Mutating a nanobody against an ANR family transcriptional regulator

The target was an ANR family transcriptional regulator, possibly a single domain of it: MKKLESYRDFSQHAAEMERAGAWKQAESAWEKAATVARRRENQEWAENRRLFCAHYVRYPARRPEVNHG

The starting binder was a nanobody, numbered sequentially along its chain: EVQLVESGGGLVQAGDSLRLSCTASGRTSSIRLTAWFRQAPGKEREFVSVIFLGIGLTDYADSVRGRFSISADSAKNTVYLQMNSLKPEDTAVYYCAVILAGDGAAGLGYDDLKHWGQGTQVTVSS

Folding the sequences together gives this model.
């Protein structure tokens, strides 16, 4: 259960959600990753990934990985 | 604090190519993505293409996939939209827009883009 306290926890979860095509959940996880990141590079990466996920939430007909599990 | 200028529009015939440019000035290091939208007379502005600059990924609307290509030259703060095999249906004013670091209204995404160029007209005659 618990955990998801570190940048690594949130970013790993976000990546899992991306692979599952769960774009809204991935976006939320990247947002949390950006919030807890201690390094600017990680904060920026997470924000970029959040925007990428948000794009597919908005334009779902283009989701390249809907069939991946 | 960021200014966007599109260029490269014009009048062409069906089947022709055009390359649009979106050149940014000001706080360009904050740009996280650049997107192209277009608006034809009497229609709502619609998504065309996007490049996510920090991660190097791109996407396209289905109506232009395979014909249009988006790319960036970061040294020139310029994003290009190469438009091949143009059709009369591509006739529109094309706008570029960006999302900056710090534009964050969390969870709002694309629908609240604040930074737009003035637009460049593309007209494709049959």
């Amino acid at each position: 259960m618990k955990k998801l306290e570190s940048y690594r926890d949130f970013s790993q979860h976000a990546a899992e959600m991306e692979r599952a095509g769960a774009w809204k959940q991935a976006e939320s996880a990247w947002e949390k990753a950006a919030t807890v990141a201690r390094r600017r590079e990680n904060q920026e990466w997470a924000e970029n990934r959040r925007l990428f996920c948000a794009h597919y939430v908005r334009y779902p007909a283009r989701r390249p990985e809907v069939n991946h599990g | 604090e960021v200014q966007l200028v599109e260029s490269g529009g014009g009048l062409v015939q069906a089947g022709d190519s055009l390359r649009l440019s979106c050149t940014a000035s000001g706080r360009t290091s904050s740009i996280r993505l650049t997107a192209w939208f277009r608006q034809a007379p009497g229609k709502e502005r619609e998504f065309v293409s996007v490049i996510f600059l920090g991660i190097g990924l791109t996407d396209y609307a289905d109506s232009v996939r395979g014909r249009f290509s988006i790319s960036a030259d970061s040294a020139k703060n310029t994003v290009y939209l190469q438009m091949n095999s143009l059709k009369p249906e591509d006739t529109a004013v094309y706008y570029c827009a960006v999302i900056l670091a710090g534009d964050g209204a969390a969870g709002l995404g694309y629908d609240d883009l604040k930074h737009w160029g003035q637009g460049t007209q593309v007209t494709v005659s049959s």

All structures and binding effects were predicted from computer-generated models, and none was measured.

The first mutant changed the binder from V to A at position 50 and G to R at position 109. Its predicted recognition of the target was poorer than that of the starting design, which remained the incumbent. V50, in CDR2, had only grazed target H55, and G109, in CDR3, had made no lasting contact. The mutant could not be placed reliably on the target, so the contacts did not explain the decline.

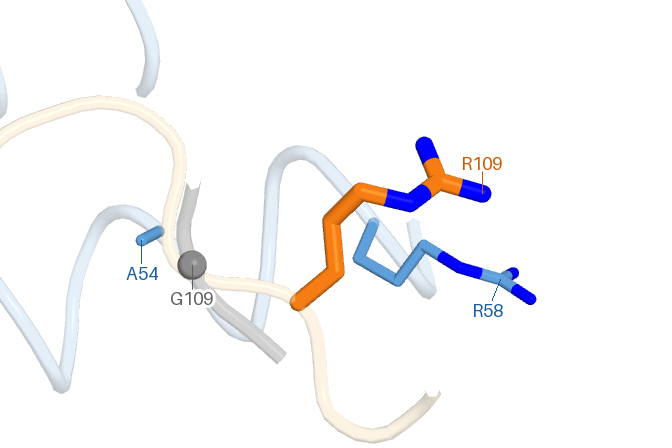
G to R at position 109 is shown near target A54 and R58 on the earlier pose, with the old side chain gray, the new one orange and target residues blue. The close-ups each come from a single predicted structure, whose polar contacts are dashed; the text follows the consensus of the predictions, so the two can differ.

With F to I at position 52 and I to Y at position 55, the binder plausibly bound much worse in the prediction. In CDR2, binder F52 had rested against target L51, F52 and H55, and binder I55 against target W45, R49 and F52. No dependable pose emerged. Removing one ring and adding another may have spoiled this largely hydrophobic fit, though the mutations were not separated.

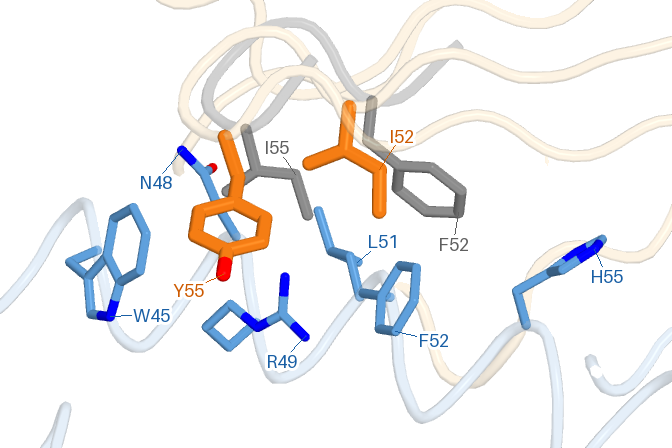
F to I at position 52 and I to Y at position 55 are shown with target W45, N48, R49, L51, F52 and H55.

The predicted effect of L to S at position 57 was improved engagement, and this mutant became the incumbent. Like the leucine, the CDR2 serine lay against target F52, while binder I55 lost its contact with target W45. A small side chain may have let the loop settle more comfortably beside the target's ring.

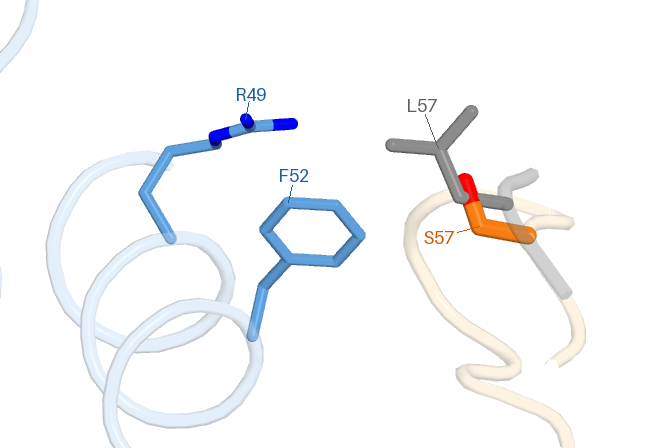
L to S at position 57 is shown with target R49 and F52.

Adding L to I at position 113 and K to M at position 114 was computed to be favorable, and both were carried forward with S57. Neither CDR3 position had touched the target consistently; afterwards I113 brushed target L51 and M114 still had no steady partner. Elsewhere, binder Y110 gained contacts with target A54 and R58, and framework F37 with target Y59, while binder F52 lost target L51. The benefit was probably indirect, through the seating of CDR3, and could not be assigned to either mutation alone.

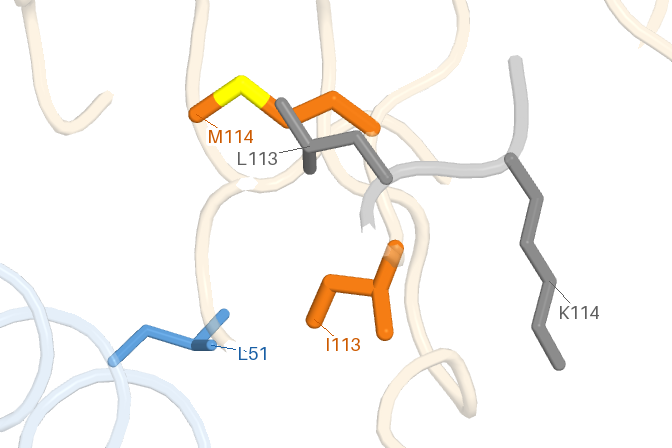
L to I at position 113 and K to M at position 114 are shown with target L51.

Carrying D to L at position 59 and Y to W at position 110, the binder formed a far weaker predicted interaction than the incumbent. D59 in CDR2 and Y110 in CDR3 had each hydrogen-bonded to target H55. D59 had also touched target Y56, and Y110 had lain against target A54, R58 and Y59. The mutant found no convincing pose, perhaps because leucine cannot make a side-chain hydrogen bond and tryptophan lacks tyrosine's hydroxyl.

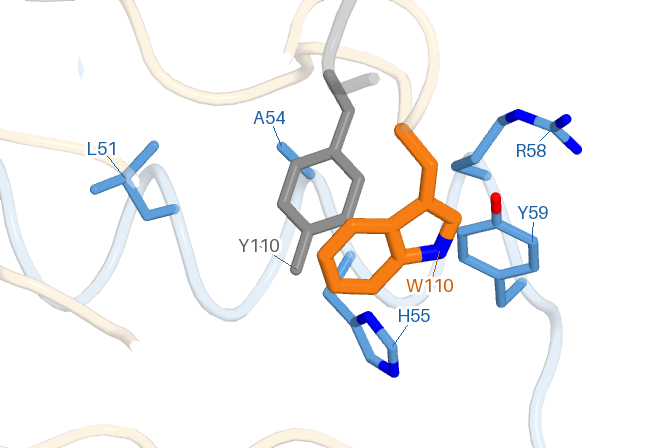
Y to W at position 110 is shown on the earlier pose with target L51, A54, H55, R58 and Y59.

S to N at position 57 made for a much worse predicted binder. Serine had sat against target F52, whereas asparagine only skimmed target L51 in a shifted pose. Both residues are polar, suggesting that serine's advantage lay in its small size more than its polarity.

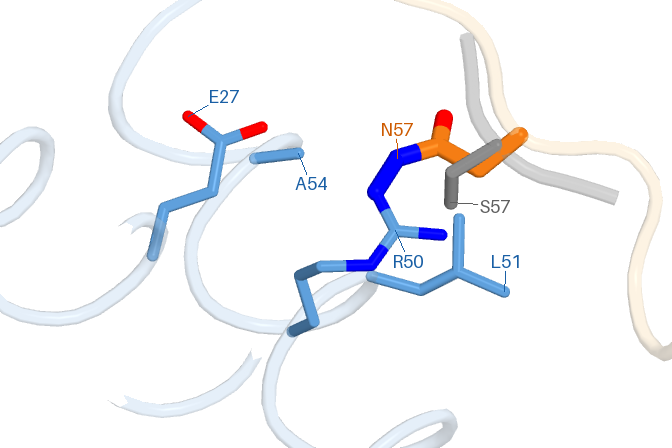
S to N at position 57 is shown with target E27, R50, L51 and A54, the old binder laid onto the new pose.

In the mutant with D to Y at position 111, modelled recognition was far poorer than in the incumbent. D111, in CDR3, had formed a salt bridge with target R58 and a hydrogen bond to target Y59. The mutant's placement was uncertain, but a bulky neutral ring could not have replaced that charge pairing.

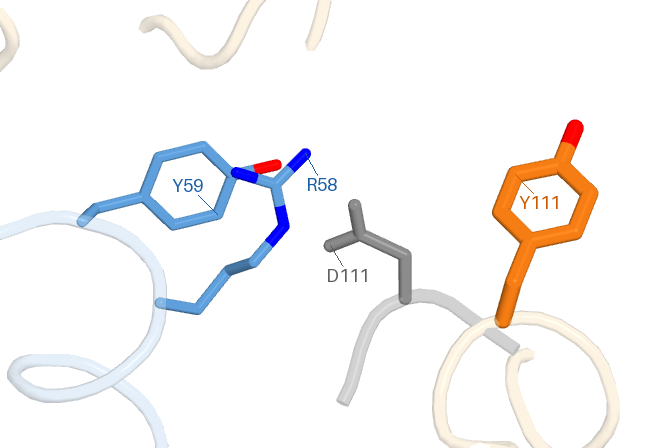
D to Y at position 111 is shown on the earlier pose with target R58 and Y59.

With F to L at position 52 and D to V at position 59, the binder was expected to bind much worse. Binder F52 had lain against target F52 and H55, and binder D59 had hydrogen-bonded to that same histidine. No reliable pose remained. Loss of the ring, the hydrogen bond or both could have been responsible.

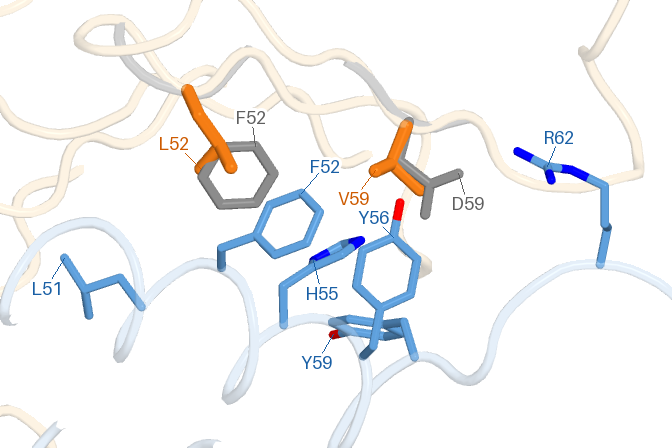
F to L at position 52 and D to V at position 59 are shown on the earlier pose with target L51, F52, H55, Y56, Y59 and R62.

Together, S to W at position 57 and D to V at position 111 reduced predicted engagement. The binder adopted a different pose. W57 lay against target F10, H13, A29 and K32 instead of target F52. V111 touched target E16 and made a backbone hydrogen bond to it, in place of aspartate's bonds to target R58 and Y59. These new contacts apparently did not make up for the old ones.

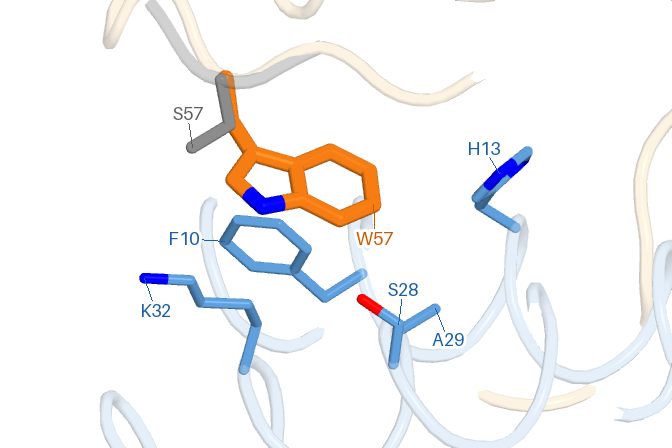
S to W at position 57 is shown with target F10, H13, S28, A29 and K32, the old binder laid onto the new pose.

The pairing of S to T at position 57 and D to E at position 111 was predicted to be highly unfavorable. T57 still met target F52, and E111 kept the salt bridge to target R58 and the hydrogen bond to target Y59, although binder F37 lost its contact with that tyrosine. Each side chain had grown by one carbon, which may have strained a close fit, but the contacts hardly explained so large a drop.

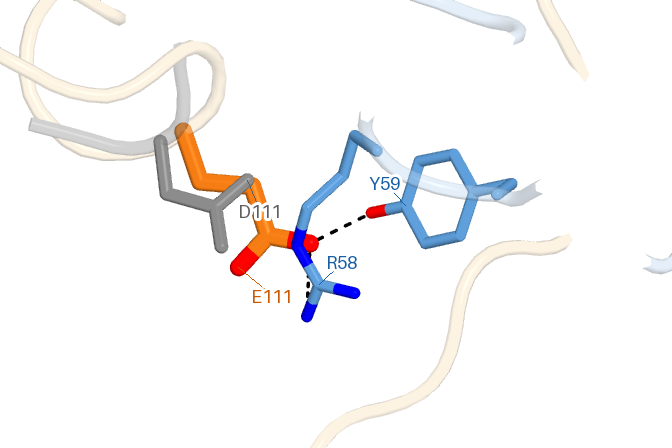
D to E at position 111 is shown with target R58 and Y59.

A mutant carrying T to I at position 58 and D to V at position 59 had a far weaker computed interaction than the incumbent. In CDR2, T58 had only glanced against target Y56, whereas D59 had contacted it and hydrogen-bonded to target H55. No trustworthy pose was found. Losing the aspartate was the likelier cause, though position 58 was not tested alone.

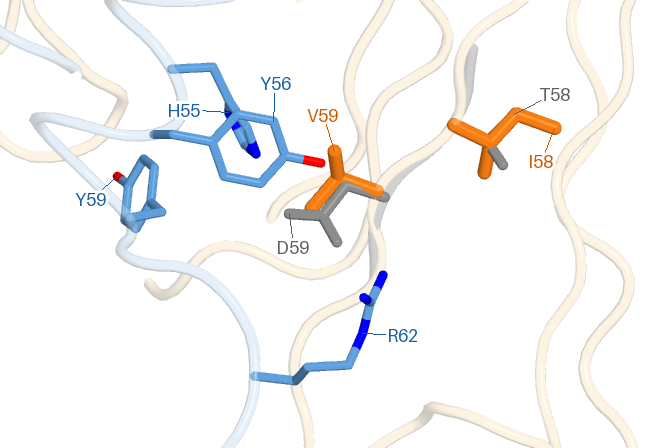
T to I at position 58 and D to V at position 59 are shown on the earlier pose with target H55, Y56, Y59 and R62.

Against this target, Y to R at position 110 gave a much worse binder in the model. The tyrosine had spanned target A54, H55, R58 and Y59, and the mutant had no well-defined pose. Arginine can donate hydrogen bonds, but it probably could not reproduce the ring's fit and would have brought positive charge close to target R58.

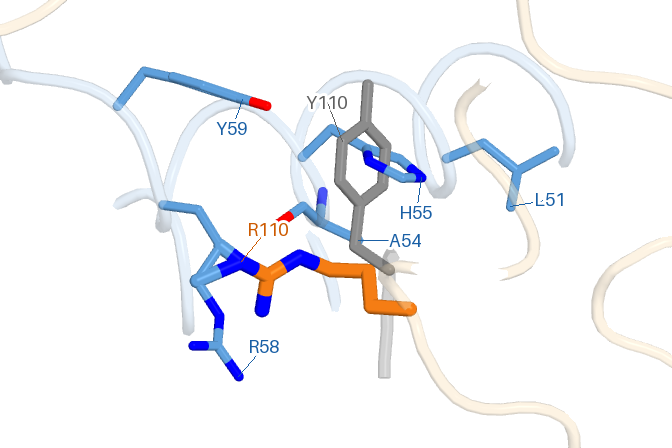
Y to R at position 110 is shown with target L51, A54, H55, R58 and Y59.

With I to W at position 113, predicted recognition fell far below the incumbent's. Isoleucine had lightly touched target L51; tryptophan made no stable contact, and the pose shifted. Binder A105 gained a backbone hydrogen bond to target R50, and binder L108 reached target A54 and H55. However, binder F37, I99 and Y110 lost target Y59, L51 and A54, respectively. The large ring may have rearranged CDR3 at the expense of more useful packing.

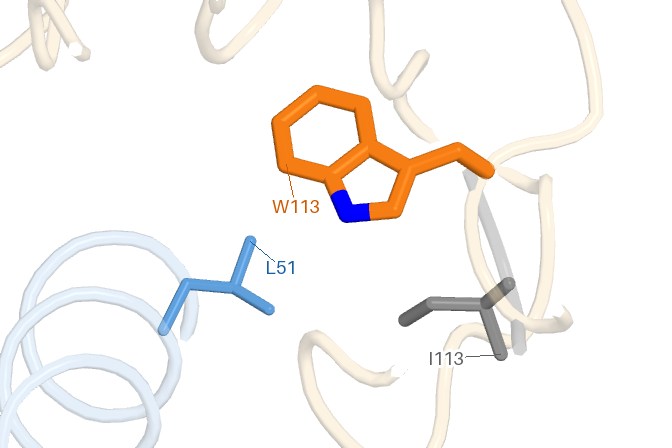
I to W at position 113 is shown with target L51.

With V to L at position 50 in place, the binder was expected to bind much worse. In the incumbent, V50 sat against target H55; the mutant could not be positioned with confidence. The longer leucine may have crowded a histidine already surrounded by binder F47, F52, D59 and Y110.

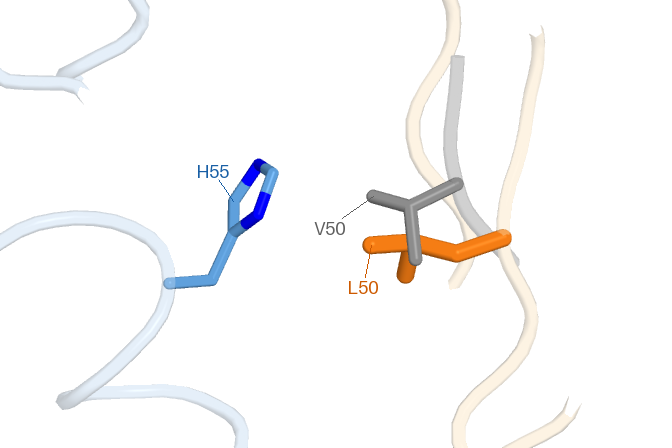
V to L at position 50 is shown with target H55.

The modelled effect of I to P at position 55 was sharply reduced engagement. Isoleucine had covered target N48, R49 and F52, and no credible pose survived its replacement. Proline offers less hydrophobic reach and restricts the backbone, either of which could have disturbed CDR2.

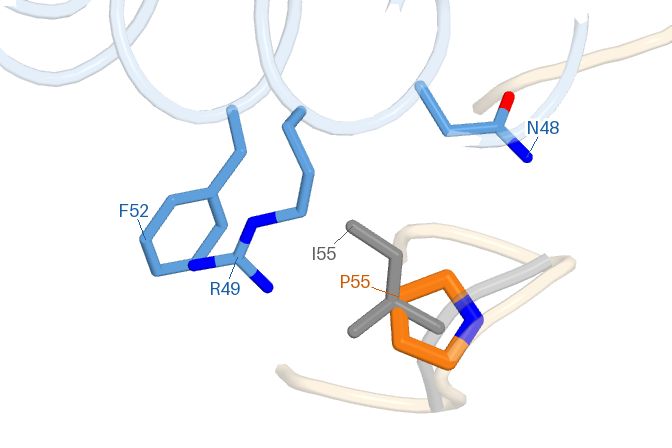
I to P at position 55 is shown on the earlier pose with target N48, R49 and F52.

D to K at position 59 was strongly unfavorable in the prediction. The aspartate had hydrogen-bonded to target H55 and touched target Y56, while the lysine mutant had no settled pose. Lysine cannot accept that hydrogen bond as a carboxylate can, and its positive charge probably suited the neighborhood of target R62 poorly.

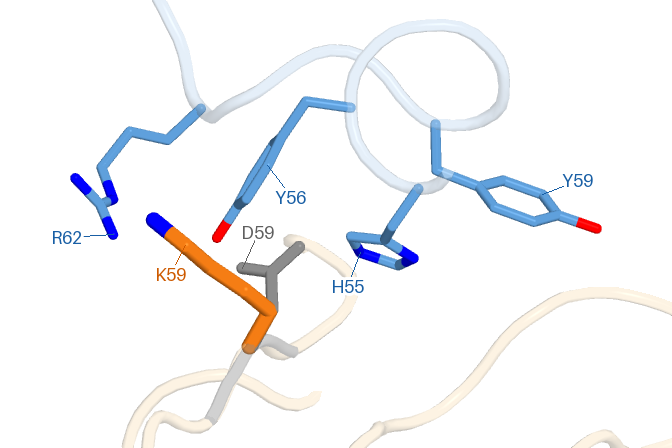
D to K at position 59 is shown on the earlier pose with target H55, Y56, Y59 and R62.

Carrying I to F at position 55, the binder made a far weaker predicted interaction than the incumbent. Phenylalanine kept isoleucine's contacts with target N48, R49 and F52 and added target W45. The contacts therefore did not explain the result, though a flat ring may have fitted less well than a branched aliphatic chain.

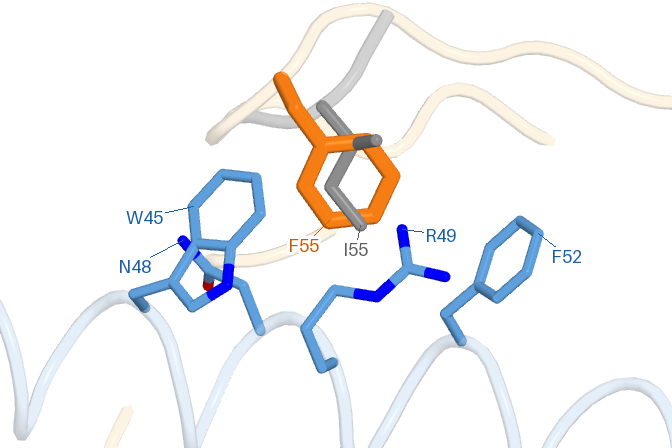
I to F at position 55 is shown with target W45, N48, R49 and F52.

F to Y at position 52 made for a much worse computed binder. The binder's phenylalanine had nestled against target F52 and H55, and the mutant yielded no reliable pose. Only a hydroxyl had been added, suggesting that the site lacked room for it or a partner to bond with it.

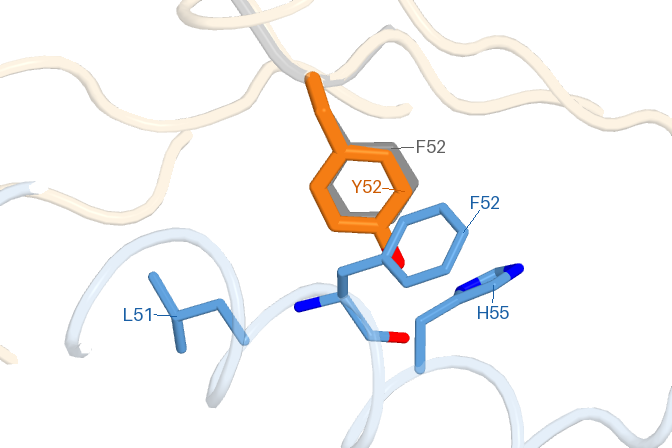
F to Y at position 52 is shown on the earlier pose with target L51, F52 and H55.

In the mutant with F to W at position 52 and Y to K at position 110, predicted recognition was far poorer than in the incumbent. Both original rings had contacted target H55, and the mutant's position was left unresolved. Tryptophan may have been too large and lysine ill suited beside target R58, but their effects were not separated.

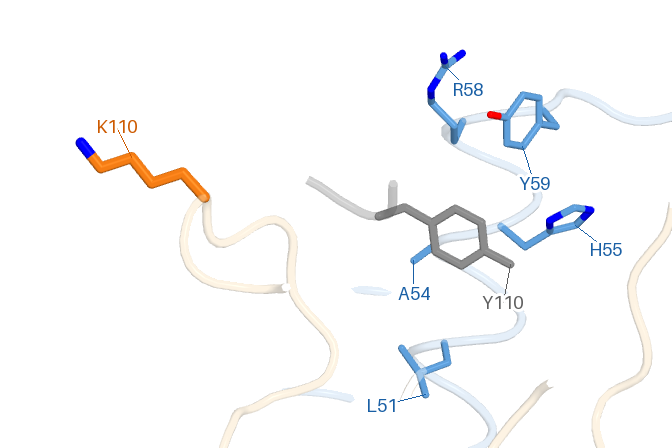
Y to K at position 110 is shown on the earlier pose with target L51, A54, H55, R58 and Y59.

The best design overall carried L to S at position 57, L to I at position 113 and K to M at position 114. It was predicted to bind far better than the starting design, with moderate confidence in the modelled interface.

Its sequence was: EVQLVESGGGLVQAGDSLRLSCTASGRTSSIRLTAWFRQAPGKEREFVSVIFLGIGSTDYADSVRGRFSISADSAKNTVYLQMNSLKPEDTAVYYCAVILAGDGAAGLGYDDIMHWGQGTQVTVSS

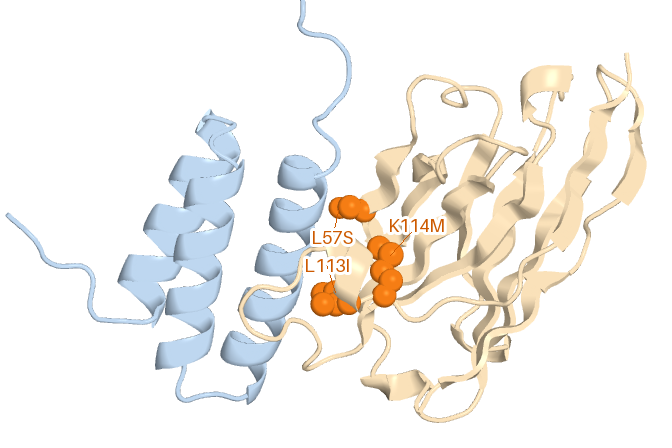
The whole final complex is shown with the target pale blue, the binder pale orange and the side chains that differ from the start as orange spheres.

The predictions favored a binder fitted closely to the target's helical stretch from N48 to R58 and the adjoining Y59. Around target H55, they favored compact V50, an unsubstituted ring at binder F52, and hydrogen bonds from binder D59 and Y110. Target F52 was best met by that same ring, aliphatic I55 and small S57, while target R58 and Y59 were best served by the short, acidic D111 and the ring of Y110. Binder F37 and F47 added aromatic packing on target Y59, and binder R32 and I99 covered target L51. Just off the interface, I113 and M114 were favored as a pair.

The changes to avoid, according to the predictions, were added bulk at binder positions 50, 52, 55, 57, 111 and 113, proline at 55, positive charge at 59 or 110, and loss of the acid at 59 or 111. Preserving the existing fit appeared to matter more than reaching additional target residues.